A histidine, set in a loop between helical residues, marked one side of the binding site on the target, a DUF2283 domain-containing protein from a marine sediment metagenome. The binder was a nanobody. All structures and changes in binding described here came from computation, not experiment.

Target sequence: MKISYDTLAKAVYIELEKTRVAKTKEFAPEVFLDFDYKGELIGVELLNPGTLYLRKIAKTFHKPELARVHPRVIAEKAYV

Starting nanobody: EVQLVESGGGTVQPGGSLRLSCEVSGTTLPIKNVGWDRQAPGKQRELVATIIAGLFTMYADSVKGRFAISRDKDKNTVYLEMNNLKPEDTAVYYCDVKTYDEETEESSHSWGQGTQVTVSS

A model of the two together, with the target as the first chain:
């Protein structure tokens, strides 16, 4: 799992898998989910950096590593 | 053990329609994805349509606008409505289920024996 700041989108990006994005869906306001061609969740884009939705996404899509992301990790990436 | 029973395949003329059904049973694990794959002779198996977490649908580009996936929660049955069928849609269609085990944090993938769809001119 890799967390970075996307300067073009001005957003924090959480990369779960390094595969081609087949589809992007809006999960909630300013929260977008990337899926691969098999329908697996491979990325999360946060336009407002925070962890508000990460636990819900972790449960909904069975990605428990998202629930383990601390708010400080997100904030540190937003300042780079 | 997950059991998947596909039905509804057959032979149709180009432009025709079919409705595939898949009954899902034999599991207590949460279903994370349920959908349909297909495999034509000499080709690799490809995703046709899937329902992701019960929230989003995703389709292969080649079937978008022609096929519709749905689920009957009461009957634990998944449907694929196939319209405007083309010869290139000829394949064996497999029901495809992914389950998630919270204790092991692992997913399992299961599919049935398939149902033949033939579109002949």
């Amino acid at each position: 799992m890799k967390i970075s700041y996307d300067t073009l989108a001005k957003a924090v990006y959480i990369e779960l898998e390094k595969t081609r994005v087949a589809k992007t869906k809006e999960f909630a306001p300013e929260v977008f989910l990337d899926f691969d061609y098999k329908g697996e969740l491979i990325g999360v884009e946060l336009l407002n950096p925070g962890t508000l939705y990460l636990r819900k996404i972790a449960k909904t899509f069975h990605k428990p590593e998202l629930a383990r992301v601390h708010p400080r990790v997100i904030a540190e990436k937003a300042y780079v | 053990e997950v059991q998947l029973v596909e039905s509804g395949g057959g032979t149709v003329q180009p432009g025709g329609s079919l409705r595939l059904s898949c009954e899902v049973s034999g599991t207590t694990l949460p279903i994370k994805n349920v959908g349909w794959d297909r495999q034509a002779p000499g080709k690799q198996r490809e995703l046709v349509a899937t329902i992701i977490a019960g929230l989003f649908t995703m389709y292969a580009d080649s079937v978008k606008g022609r096929f519709a996936i749905s689920r009957d929660k009461d009957k634990n049955t998944v449907y694929l409505e196939m319209n405007n069928l083309k010869p290139e849609d000829t394949a064996v269609y497999y029901c495809d289920v992914k389950t998630y085990d919270e204790e092991t944090e692992e997913s399992s993938h299961s599919w049935g024996q398939g149902t033949q769809v033939t579109v002949s001119s």

Residues are numbered sequentially along each chain, without an antibody numbering scheme. At the start, the binder's CDR2 residues I52, A53 and F56 lay against a patch formed largely by target F27, F35 and F61, with binder M58 alongside. CDR1 and CDR3 met the target loops holding G39, E40 and the histidine, H62. Each round mutated the best design so far, called the reference.

Round 1 made Y100G in CDR3, which was predicted to diminish binding sharply. The tyrosine had rested against target H62, and without it no reliable complex emerged. Glycine offers no side chain and loosens the backbone, so the loss probably reflected a missing ring contact, a floppier loop, or both.

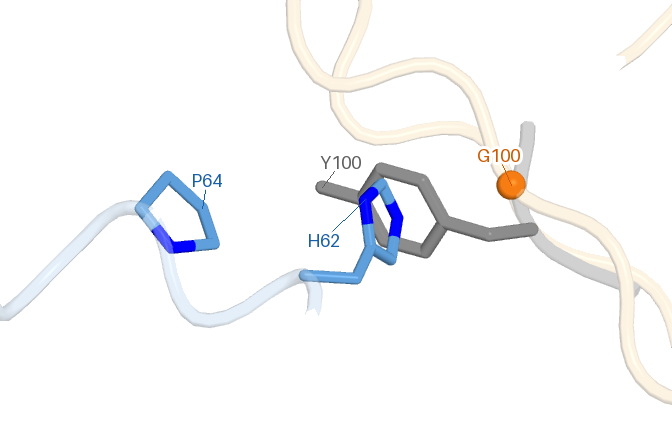
Y100G near target H62 and P64, with the old side chain in gray, the new in orange and target residues in blue, as in all close-ups. Here and below, any dashes link polar atoms that lie close in one sampled model; only those that persist from model to model count as bonds in the text.

In round 2, the CDR3 mutation E103A left predicted affinity essentially unchanged. Neither glutamate nor alanine made lasting contact with the target, suggesting that this charge contributed little. The reference kept its glutamate.

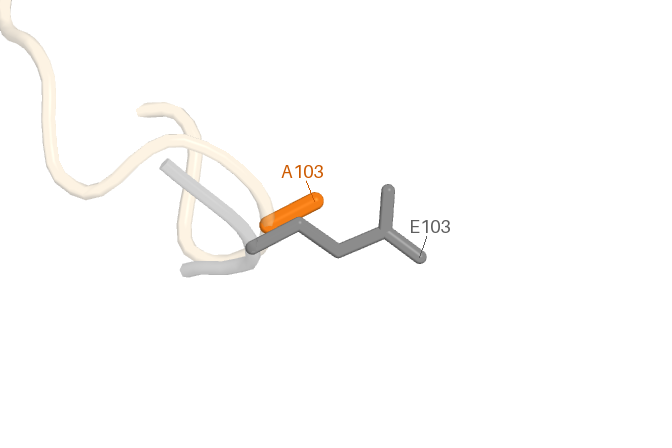
E103A, with no target residue near enough to draw.

Round 3 placed G54D in CDR2, and the variant scored above the reference. The contacts did not explain the gain, since neither residue engaged the target consistently. Aspartate may have restricted the shape of the loop. G54D was carried forward.

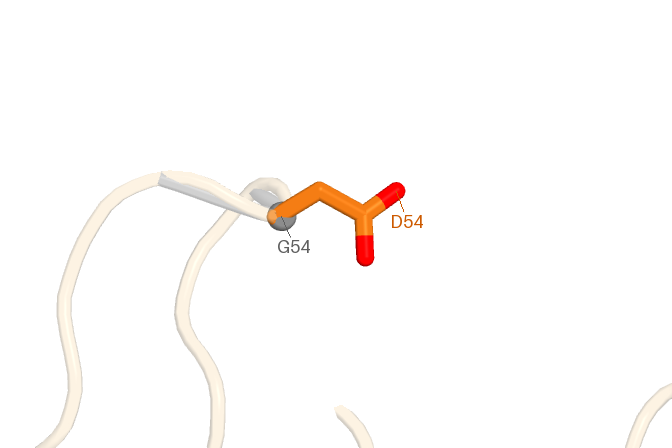
G54D, with no target residue close enough to show.

Round 4 paired I52N with F56W in CDR2, a combination expected to reduce affinity greatly. I52 had fitted against target F35, G39 and F61, and F56 against target K25, F35 and F61. The variant could not be placed with confidence. A polar amide is a poor partner for phenylalanine rings, and tryptophan may have been too large, but the two effects could not be separated.

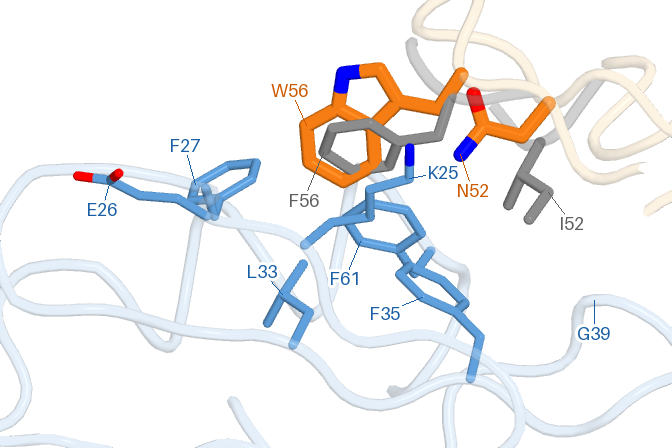
I52N and F56W laid onto the earlier pose, near target K25, F27, F35, G39 and F61.

With I52Q, F56Q and Y100F in round 5, predicted affinity was far lower. No dependable binding mode remained. The glutamines put polar groups where hydrocarbon had covered target F35 and F61, a plausible cause. Y100F preserved the ring that had faced target H62 and removed only its hydroxyl, but its own effect remained unknown.

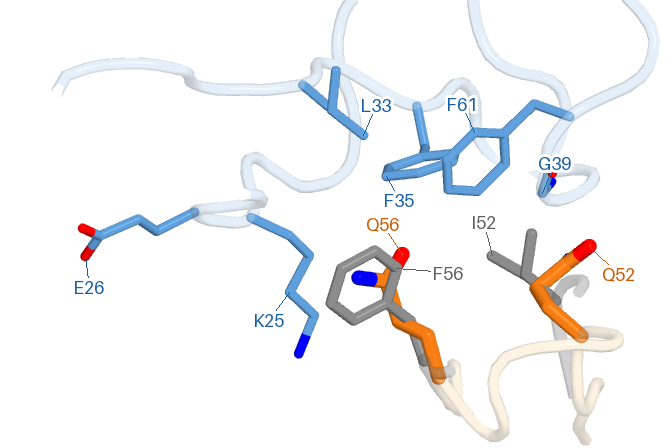
I52Q and F56Q superimposed on the earlier pose, beside target K25, F35, G39 and F61.

Round 6 combined A53R, M58L and E105D, and the design was predicted to bind much worse. A53 had nestled against target T60 and F61, and M58 against target K23, Y37 and G39. In CDR3, E105 had touched target P64 and formed a salt bridge with R68. The variant's placement was uncertain. Arginine may have crowded the alanine's space, branched leucine may have fitted less well than flexible methionine, or aspartate may have been too short for the bridge.

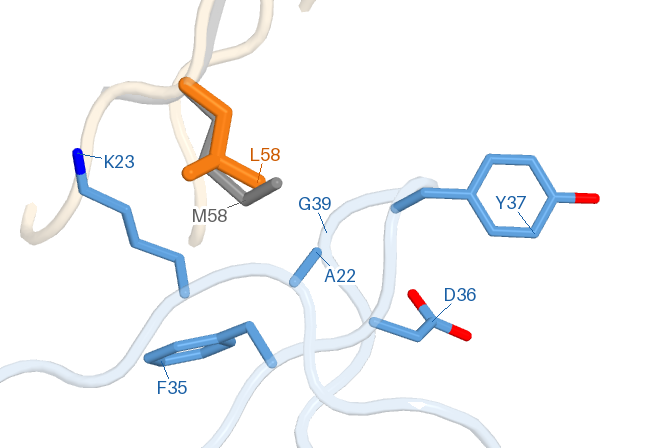
M58L on the earlier pose, with target K23, F35, Y37 and G39.

I52E, L55G and Y100D, tested in round 7, scored far below the reference. No credible complex was found. Acids replaced both the isoleucine against target F35 and F61 and the ring against target H62, and burying a carboxylate is costly without a compensating partner. L55, in CDR2, had only grazed target F27, T60 and F61, though glycine could also have loosened that loop.

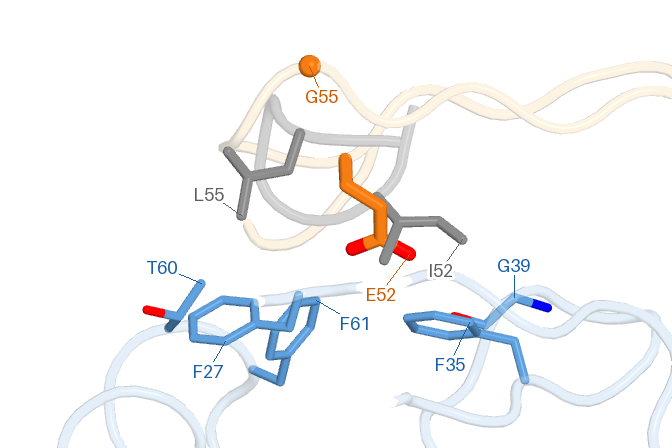
I52E and L55G overlaid on the earlier pose, near target F27, F35, G39, T60 and F61.

Round 8 introduced A53E, F56Y and M58G, which together were predicted to diminish binding severely. The model gave no trustworthy orientation. Glutamate brought bulk and charge to the position beside target T60 and F61, while glycine removed the side chain that had reached target K23 and Y37. F56Y merely added a hydroxyl, but no single mutation could be blamed.

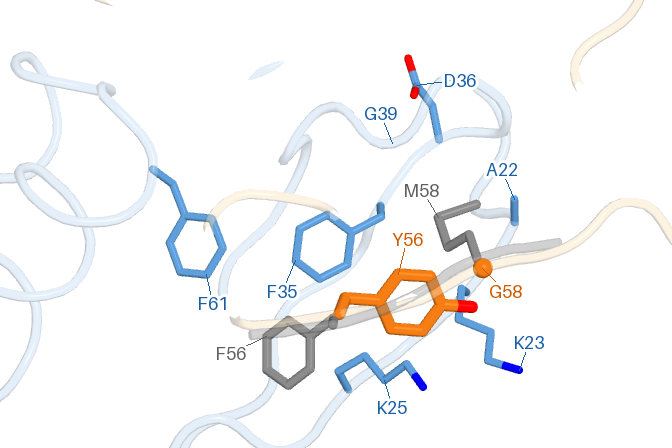
F56Y and M58G mapped onto the earlier pose, with target K23, K25, F35, G39 and F61.

Round 9 joined K32S in CDR1 to F56Y, and the pair was expected to enhance affinity. K32 had formed a salt bridge with target E40 and leaned on H62, but had also sat near the like charge of target K63. Serine gave up both the bridge and that repulsion, and only brushed H62, although binder K98 now lay near K63. Y56 retained the ring contacts with target K25, F35 and F61 and added a hydrogen bond to the backbone of target E26. Either mutation could have supplied the gain, and both were kept. Tyrosine was evidently acceptable here, which pointed to its companions as the trouble in round 8.

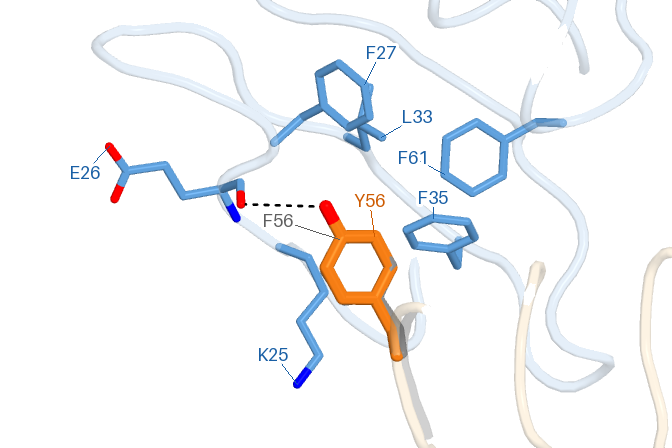
F56Y among target K25, E26, F27, L33, F35 and F61.

For I52E with K98Y, in round 10, predicted affinity fell steeply. K98, in CDR3, had lain against target E40 and formed a salt bridge with it, which tyrosine could not do. Glutamate again put charge into the position facing target F35 and F61. The complex was left unresolved, and any relief of repulsion from target K63 apparently did not compensate.

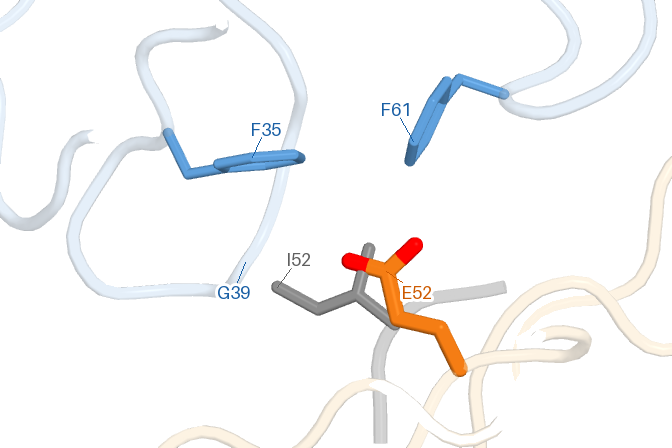
I52E set onto the earlier pose, beside target F35, G39 and F61.

Round 11 brought together S32H, N33I and M58D, and the variant was predicted to bind far worse. H32 rested on target H62, and D58 formed salt bridges with target K23 and K25, while binder K98 no longer sat near target K63. However, I33 traded the CDR1 asparagine's hydrogen bond to the backbone of target G39 for packing against G39 and E40, and D58 lacked methionine's contact with target Y37. Those losses may have dominated, since exposed salt bridges often repay little of the cost of shedding water.

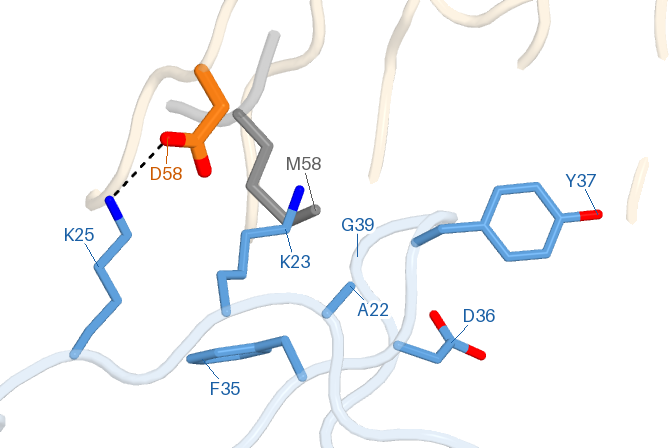
M58D with target K23, K25, F35, Y37 and G39.

In round 12, Y56I and M58W were expected to reduce affinity substantially. No convincing arrangement of the two proteins was found. Isoleucine could supply neither the flat ring against target K25, F35 and F61 nor the hydrogen bond to target E26. Rigid tryptophan may also have been too bulky for methionine's place beside target K23 and Y37.

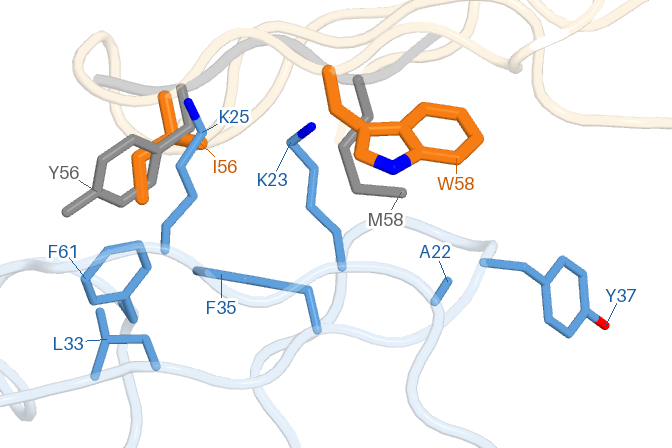
Y56I and M58W near target K23, K25, F35, Y37 and F61.

Round 13 tried I52Y, K98A and E105Q, and the result scored far below the reference. The two CDR3 mutations removed the charges that had paired with target E40 and R68, while tyrosine may have overfilled the space against target F35, G39 and F61. With no reliable model of the complex, these explanations remained inferences.

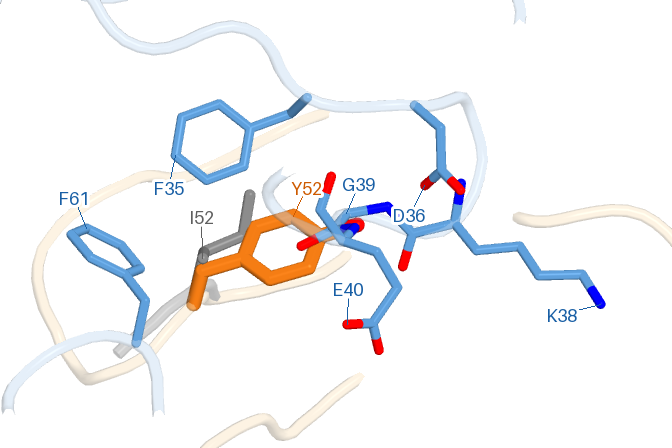
I52Y laid over the earlier pose, with target F35, G39, E40 and F61.

Round 14 made V34I in CDR1 and T99L and S108T in CDR3, a set predicted to boost binding. None of these positions touched the target steadily before or after, so their contacts offered no explanation. The slightly larger side chains may have supported the loops from within the nanobody. All three entered the reference.

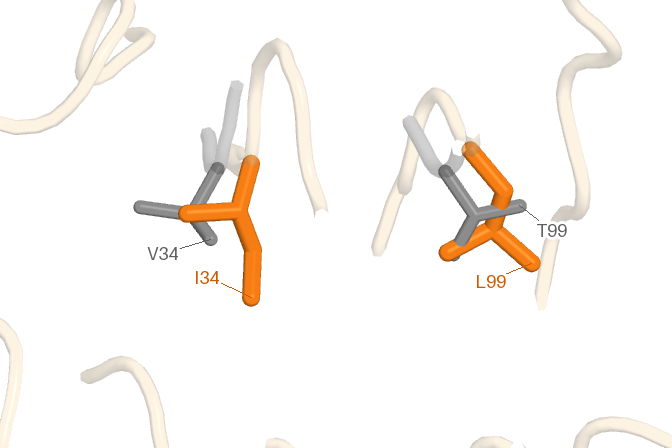
V34I and T99L, with no target residue within drawing range.

Predicted affinity was much lower after round 15, which combined I52L and Y56I. Both positions stayed hydrophobic, yet the variant found no well-defined fit. Leucine moved the branch point of the side chain facing target F35, G39 and F61, and isoleucine removed the neighboring ring. This suggested that the patch required a particular shape as well as nonpolar character.

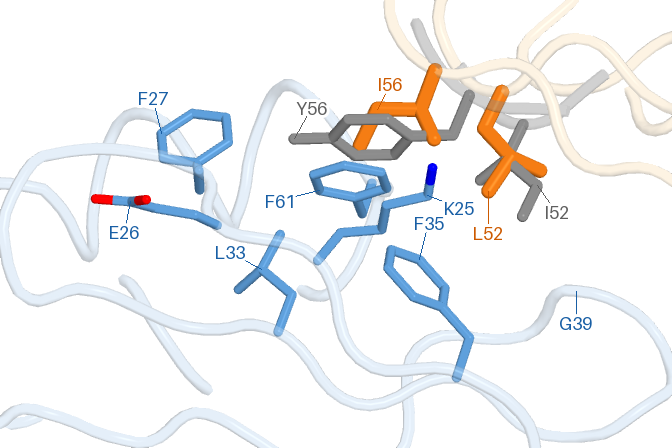
I52L and Y56I beside target K25, F27, F35, G39 and F61.

Round 16 altered CDR2 with A53L, L55N and Y56H, and was expected to reduce affinity heavily. The binding geometry became uncertain. Leucine may have been too big beside target T60 and F61, asparagine made a lightly contacting position polar, and histidine offered target F35 and F61 a smaller, more polar ring.

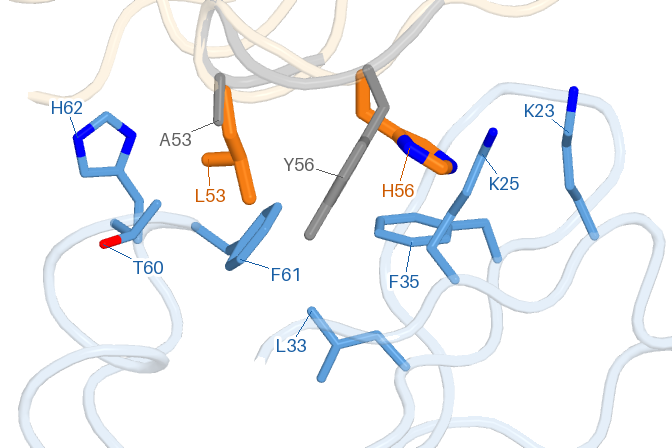
A53L and Y56H placed on the earlier pose, near target K25, F35, T60 and F61.

P30Q, S32Y and K98S made up round 17, and the design was predicted to bind considerably worse. In CDR1, Q30 hydrogen-bonded to target H62, which proline had scarcely reached. Y32 exchanged the hydrogen bond that serine now made to H62 for one to target E40, and lay against both. Binder Y56 also regained its hydrogen bond to target E26, absent in this reference. But S98 lost the salt bridge to E40. Elsewhere, binder framework residue L47 parted from target K38, A53 from target T60, and E105 from target R68. The new bonds seemingly came at the expense of the wider fit.

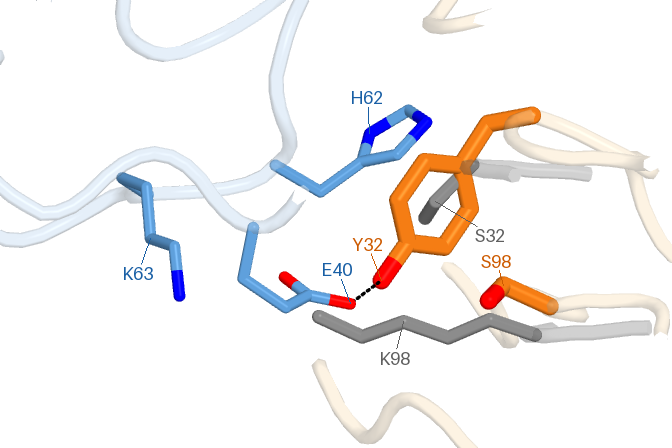
S32Y and K98S with target E40, H62 and K63.

The best design overall came from round 14. It carried K32S, V34I, G54D, F56Y, T99L and S108T, had a confidently modelled interface, and was predicted to bind far better than the starting nanobody.

Final nanobody: EVQLVESGGGTVQPGGSLRLSCEVSGTTLPISNIGWDRQAPGKQRELVATIIADLYTMYADSVKGRFAISRDKDKNTVYLEMNNLKPEDTAVYYCDVKLYDEETEESTHSWGQGTQVTVSS

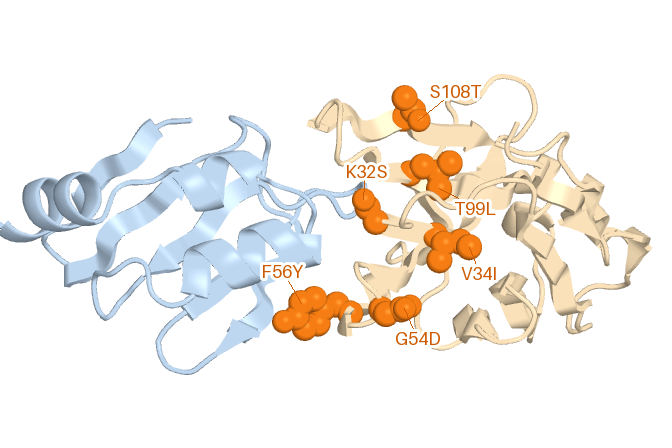
The final complex, with the target in pale blue, the binder in pale orange and side chains differing from the start as orange spheres.

The predictions favored a closely shaped cover for target F35 and F61: isoleucine at binder position 52, small alanine at 53, and tyrosine or phenylalanine at 56, with flexible methionine at 58 reaching target K23 and Y37. Around that core, they favored binder N33 bonding to the backbone of target G39, K98 pairing with target E40, and E105 pairing with target R68. Target H62 was best served by serine at binder position 32 and tyrosine at 100.

Most of these preferences rested on combined mutations, and only Y100 among these residues was replaced alone. Within that limit, the predictions argued against polar, charged or reshaped side chains at 52, bulk at 53, losing the six-membered ring at 56, and giving up established contacts for new surface bonds. They also favored modest substitutions at loop positions that made no steady contact with the target.